A lone tryptophan sits among arginines on one face of the head-tail adaptor protein from Rhizobiaceae, our target. Facing it is a helical minibinder of 77 residues. Every structure and outcome here is a model's prediction, and none comes from an experiment.

Target: MLSNLDPGALSARLAWEHPVEAPDGQGGVSIAYQTAGALWARIEPVQARWEEAGNEAGAERTHRIWLRHRDDLKAGDRLRLGARLFTLLSLHDPDETRRMLVAEARELVS

Starting binder: SAFDKLSKDDIKEVRKLAKKLVKNGYSPDEAYDILADLFKIKAKGKDITSNERQDFIDDILAEFYDKKALLAQALNQ

Modelled complex:
């Protein structure tokens, strides 16, 4: 039942950053991040342990991050909560009503 | 940004309501929806995008939720 979401669930204030690419002179790119703003979000807890479904590498570092819908957040962007960094892997509107976004995010050890 | 497009009086009115909502225990999502209704009235006829509205409301709510969190920390909660 999605109509009874707890609005307090978006209580984390995350810094929002865009990746900037530049050639590294060796045929690759160098990635840096520029501040884009800040967003209210809810970071789902990482599961305490693996299920037997074969989620060996991703689940321990992958989070769902809930945000209010907006058009300018993209995969590849980074969110920051203090020392914690989250790279957005994908985004989707969970019920296609343009109210919410759910991001799948990889947490970077910093 | 919406801060540049709304009058100082309108911004102050939105802040006043935001303060009341946060102090009365509304969550950020509940407060957002109520502020969005007030914002729609204040932004009538102005060229303000939905992303600008979200940024404006979210930034105002951050002012008061950060103060609430700091107070809770001072009370060791």
């Amino acid at each position: 039942m999605l109509s009874n979401l707890d609005p307090g669930a978006l209580s984390a204030r995350l810094a929002w950053e865009h990746p900037v690419e530049a050639p590294d002179g060796q045929g690759g790119v160098s990635i840096a991040y520029q501040t884009a703003g800040a967003l209210w979000a809810r970071i789902e807890p990482v599961q305490a342990r693996w299920e037997e479904a074969g989620n060996e590498a991703g689940a321990e570092r992958t989070h769902r991050i809930w945000l209010r819908h907006r058009d300018d957040l993209k995969a590849g962007d980074r969110l920051r909560l203090g020392a914690r960094l989250f790279t957005l892997l994908s985004l989707h509107d969970p019920d296609e009503t343009r109210r919410m976004l759910v991001a799948e995010a990889r947490e970077l050890v910093s | 940004s919406a801060f540049d497009k709304l009058s100082k009086d309108d911004i102050k009115e939105v802040r006043k309501l935001a303060k009341k909502l946060v102090k009365n225990g509304y969550s950020p999502d509940e407060a957002y929806d109520i502020l969005a209704d007030l914002f729609k009235i204040k932004a009538k006829g102005k060229d303000i995008t939905s992303n600008e509205r979200q940024d404006f409301i979210d930034d105002i709510l951050a002012e008061f939720y950060d103060k609430k969190a700091l107070l809770a920390q001072a009370l060791n909660q």

From the binder's second helix, Asp29 and Asp33 form salt bridges with target Arg68, while Tyr32 rests against it. From the third, Gln54 and Asp55 engage target Arg70, and Asp59 pairs with target Arg13. Binder residues Asp58, Ala62 and Tyr65 gather around that tryptophan, Trp40. Each mutant is made from the running best and compared with it.

## Mutant 1: The third helix

What happens when the binder takes Asn51Asp and Asp58Leu together?

Result: The mutant scores below the starting design and is set aside. Asn51 originally hydrogen-bonds to target Asp72, while Asp58 lies against target Trp40 and makes a backbone hydrogen bond to it. The mutant has no reliable pose. Repulsion between aspartates or crowding by leucine could be responsible, but we cannot separate the two.

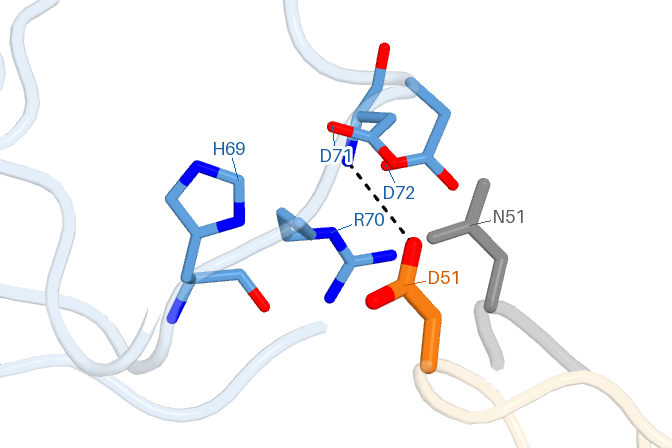
Asn51Asp near target Arg70, Asp71 and Asp72, with the old side chain gray, the new one orange and target residues blue. Here and below, any dashes link polar atoms that lie close in one sampled model; the description keeps to bonds found in a majority of the models.

## Mutant 2: Threonine and arginine

How about Ser27Thr, in a loop, with Tyr32Arg in the second helix?

Result: This pair ranks worse, so the starting design stays. Ser27 has no lasting target contact, whereas Tyr32 leans on target Arg68. The mutant cannot be placed with confidence, perhaps because one positive charge would now face another.

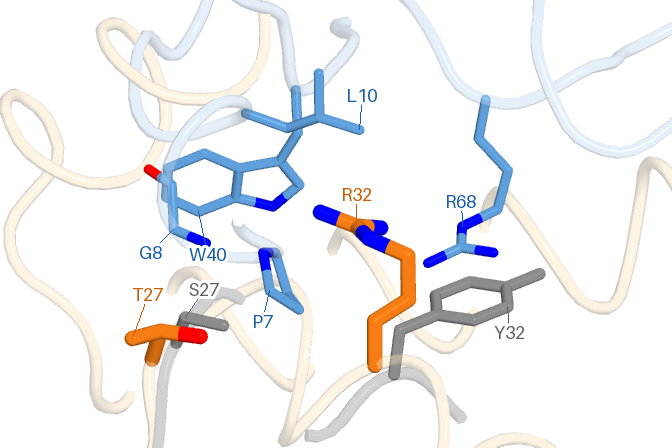
Tyr32Arg and Ser27Thr laid onto the earlier pose, near target Leu10, Trp40 and Arg68.

## Mutant 3: A ring at 58

What do you expect from Asp58Phe alone?

Result: The predicted effect is negative, and the edit is dropped. Aspartate's contacts with target Trp40 give way to an uncertain pose. Aromatic rings often stack well, but a backbone hydrogen bond requires a close approach, which may leave no room for phenylalanine.

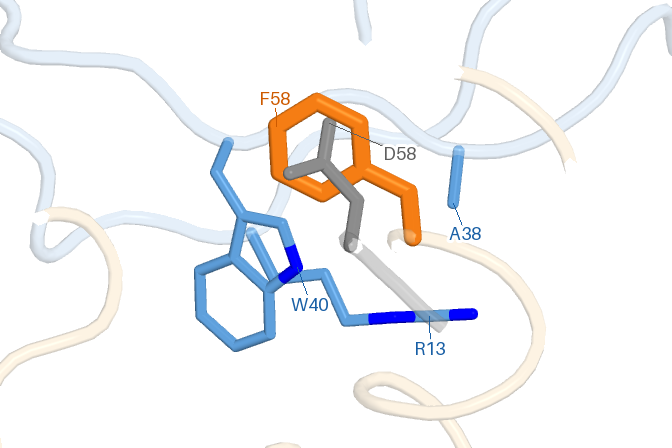
Asp58Phe beside target Arg13, Ala38 and Trp40.

## Mutant 4: Lysine and asparagine

Where do Asp9Lys and Pro28Asn take the design?

Result: It ranks better and becomes the running best. Position 9 has no steady target contact in either form. Pro28 only grazes target Leu10 and Ser11, but in a shifted pose Asn28 meets target Trp40 and hydrogen-bonds to the target's Leu10 backbone and Arg68. An amide offers bonds that proline cannot, a plausible explanation, although neither edit is tested alone.

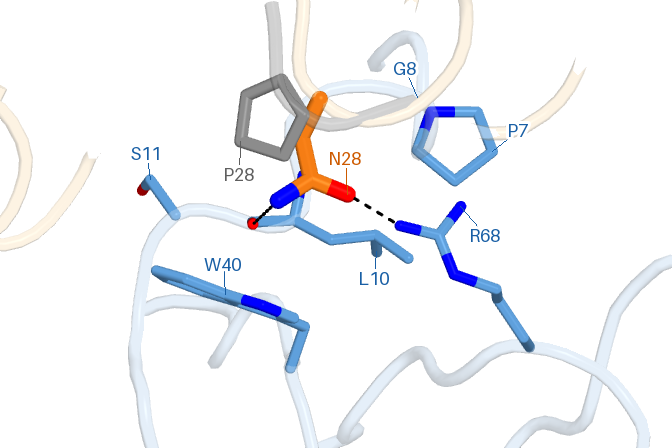
Pro28Asn among target Leu10, Ser11, Trp40 and Arg68.

## Mutant 5: Two fewer acids

Suppose we make Glu30Ala and Asp58Gly. Which way does the ranking move?

Result: The mutant scores above the running best, and both edits carry forward. Position 30 holds no target contact before or after. Asp58, which by now also pairs with target Arg68, gives up that salt bridge and its packing against target Trp40. Glycine keeps the backbone hydrogen bond to Trp40 and adds one to target Arg13. Meanwhile, target Arg68 regains its bridge with binder Asp33 and loses contacts with binder Asn28 and Gln54. Taken with the leucine and phenylalanine mutants, this suggests that position 58 favors a close backbone approach over bulk.

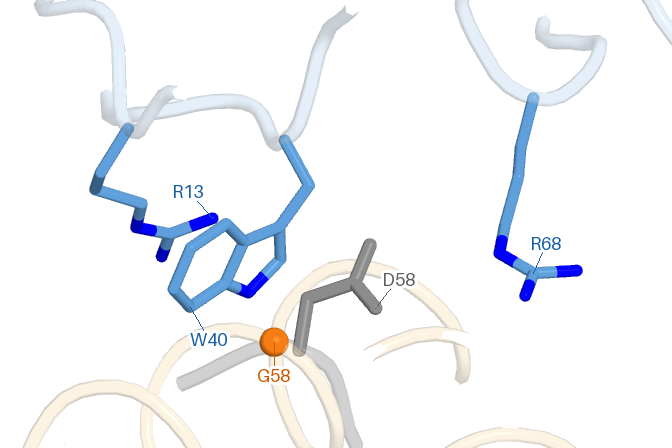
Asp58Gly with target Arg13, Trp40 and Arg68.

## Mutant 6: An acid at 32

How does Tyr32Asp fare alongside Gln73Tyr?

Result: It ranks far worse, and neither edit is kept. Gln73 has no regular partner on the target, while Tyr32 lies against target Arg68. An acid might seem a natural match for arginine, yet no dependable pose emerges. The ring's broad surface may matter more than another charge.

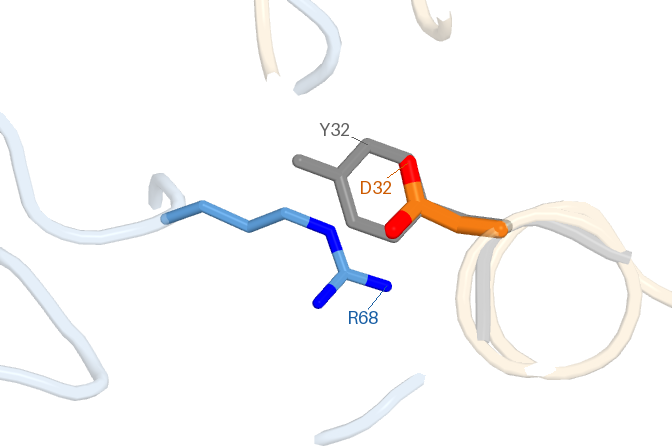
Tyr32Asp laid onto the earlier pose beside target Arg68.

## Mutant 7: Alanine and arginine

And if we pair Tyr32Ala with Ala74Arg?

Result: The predicted effect is strongly negative, leaving the running best unchanged. Ala74 has no stable contact at this stage, and the mutant's placement is unresolved. Alanine's methyl group probably cannot replace a ring against target Arg68, though the new arginine may contribute too.

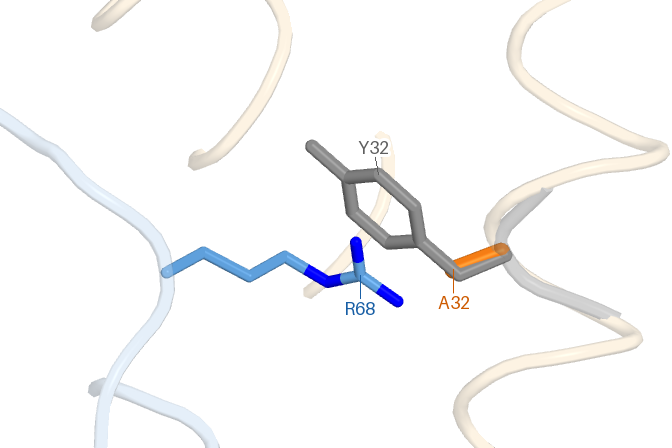
Tyr32Ala overlaid on the earlier pose, with target Arg68.

## Mutant 8: Glutamate and phenylalanine

What follows from Asp55Glu with Leu75Phe?

Result: The mutant scores far below the running best and is discarded. Asp55 forms a salt bridge with target Arg70, and Leu75 makes no consistent contact here. After the edits there is no trustworthy pose. Glutamate keeps the charge, but its extra carbon could misalign the bridge. An effect of phenylalanine cannot be excluded.

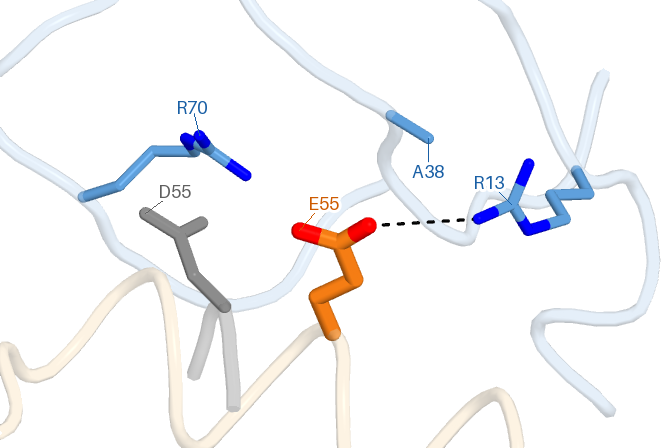
Asp55Glu near target Arg13, Ala38 and Arg70.

## Mutant 9: Two more acids

Do Gln54Asp and Ala74Asp help or hurt?

Result: Together they rank far worse and are dropped. Gln54 hydrogen-bonds to the target's His69 backbone and to Arg70, against which it also rests. Asp54 merely brushes both. The pose shifts, binder Asp29 loses its packing against target Leu10, and position 74 remains unengaged. Aspartate is shorter and lacks the amide's hydrogen-bond donor, so charge seems a poor substitute for glutamine's fit.

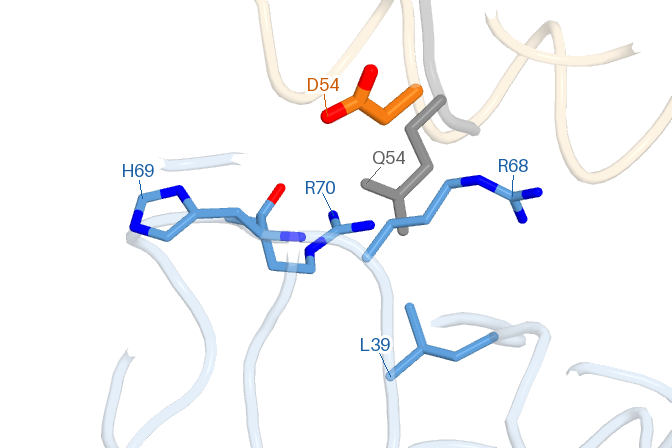
Gln54Asp beside target Arg68, His69 and Arg70.

## Mutant 10: A proline

What does Lys67Pro do in the fourth helix?

Result: Its predicted effect is positive, and it joins the running best. Neither residue touches the target steadily, so contacts do not explain the gain. Proline can suit the beginning of a helix and might help set its direction.

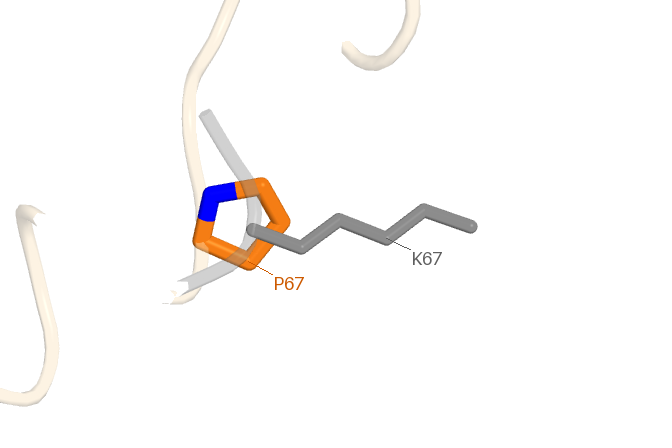
Lys67Pro, with no target residue close enough to draw.

## Mutant 11: Two amides

What if two tyrosines change at once, through Tyr32Gln and Tyr65Asn?

Result: The design scores far below the running best, so both tyrosines stay. Tyr32 sits against target Arg68 and Tyr65 against target Trp40, and without them the binder finds no convincing pose. Smaller amides probably cannot supply the same flat surfaces, though each edit's share is unknown.

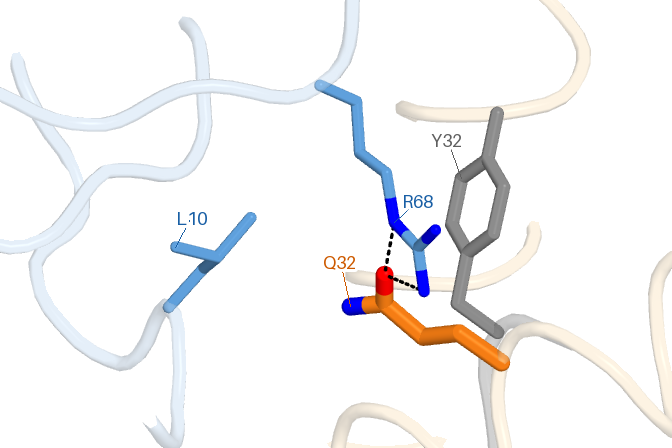
Tyr32Gln near target Leu10 and Arg68.

## Mutant 12: The second helix

Where would you rank Asn28Leu with Asp33Ser?

Result: It comes out about level, and the running best stands. Leucine touches target Trp40 as asparagine does, while serine gives up the salt bridge to target Arg68. In a shifted pose, binder Pro67 and Leu70 reach target Trp40 and Ser11 respectively, and binder Asp29 leaves target Ala9. The bridge may be dispensable, or the new contacts may offset its loss.

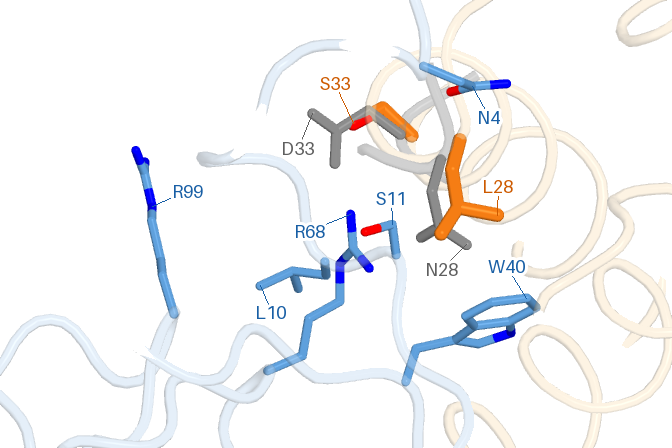
Asn28Leu and Asp33Ser with target Leu10, Ser11, Trp40 and Arg68.

## Mutant 13: Lysine and serine

What comes of Asp37Lys in the second helix and Thr49Ser in the following loop?

Result: The mutant ranks better, and both edits are retained. Neither position has a persistent target contact before or after. Elsewhere, binder Leu70 now meets target Trp40, and binder Leu71 settles against target Leu81 and Gly82. This nonpolar packing may account for the gain, but how the edits encourage it is unclear.

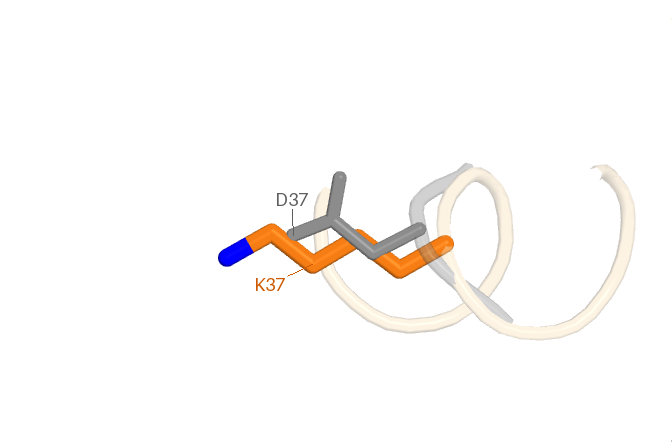
Asp37Lys, with no target residue within drawing distance.

## Mutant 14: A ring at 59

How does the design respond to Asp59Tyr alone?

Result: The predicted effect is large and negative, so Asp59 stays. Its salt bridge to target Arg13 disappears, and the tyrosine lies against target Trp40 in a different pose. Because this edit is isolated, it offers good reason to infer that the charge pair helps position the third helix.

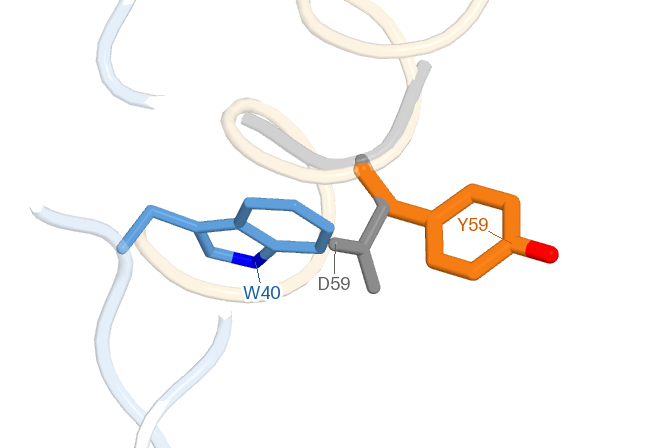
Asp59Tyr beside target Trp40, with the old binder laid onto the new pose.

## Mutant 15: Relocating a tyrosine

What happens with Asn28Tyr and Tyr32Asp together?

Result: They rank far worse and are left behind. In the running best, Asn28 contacts target Trp40 and Tyr32 contacts target Arg68. The mutant has no well-defined placement. A ring one helical turn away apparently cannot stand in for the one at 32.

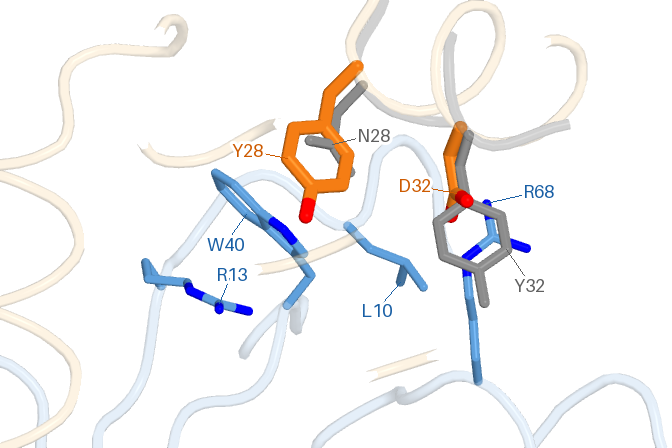
Asn28Tyr and Tyr32Asp laid onto the earlier pose, near target Trp40 and Arg68.

## Mutant 16: Histidine and glutamine

What is your guess for Tyr32His with Leu71Gln?

Result: The mutant scores far below the running best and is not adopted. Histidine still rests against target Arg68, but Gln71 loses leucine's hold on target Leu81 and Gly82. The pose shifts, separating binder Asp29, Leu70 and Ala74 from target Ala9, Trp40 and Ala12 respectively. A polar amide plausibly suits the nonpolar patch poorly, though histidine may share the blame.

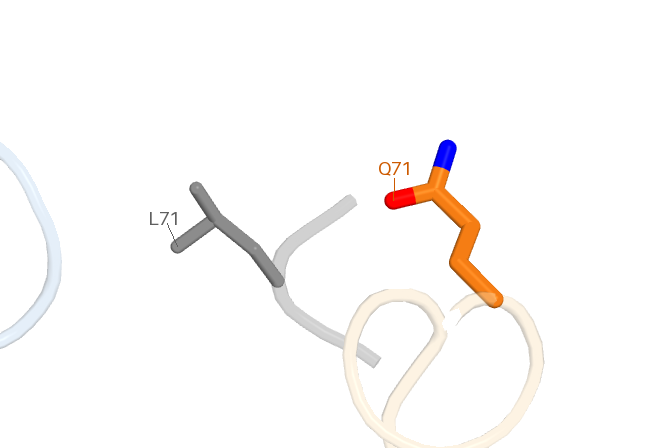
Leu71Gln, with the old binder laid onto the new pose and no target residue near enough to draw.

## What the target asks for

The overall best is mutant 13, which ranks far better than the start and has a confidently predicted interface. It carries Asp9Lys, Pro28Asn, Glu30Ala, Asp37Lys, Thr49Ser, Asp58Gly and Lys67Pro.

Final binder: SAFDKLSKKDIKEVRKLAKKLVKNGYSNDAAYDILAKLFKIKAKGKDISSNERQDFIGDILAEFYDPKALLAQALNQ

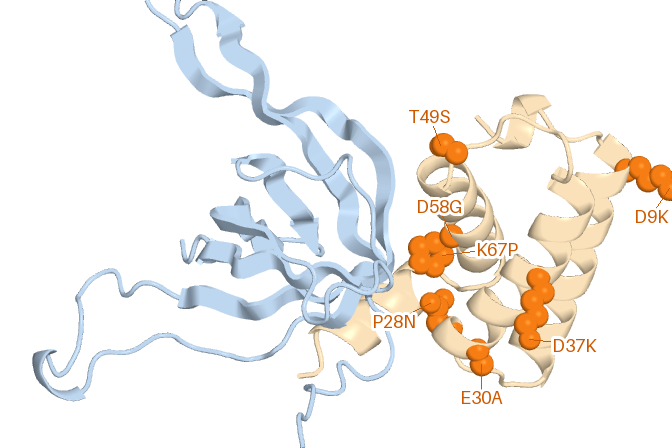
The final complex, with the target pale blue, the binder pale orange and side chains that differ from the start as orange spheres.

The predictions favor well-placed acids opposite the target's arginines: binder Asp59 at Arg13, Asp55 at Arg70, and Asp29 at Arg68, where Asp33 appears more negotiable. They also favor binder Gln54, whose amide reaches target His69 and Arg70, and Tyr32 against target Arg68. Every mutant replacing that tyrosine ranks worse, although each carries a second edit.

Around target Trp40, the favored binder brings its backbone close through Gly58 and supplies packing from Asn28, Tyr65 and Leu70. Its nonpolar Leu71, Ala74 and Leu75 cover the patch around target Leu81.

Since most edits come in pairs, the clearest warnings are against a bulky ring at binder position 58 or 59. More tentatively, the predictions discourage losing Tyr32, shortening Gln54 to an acid, lengthening Asp55 or making Leu71 polar.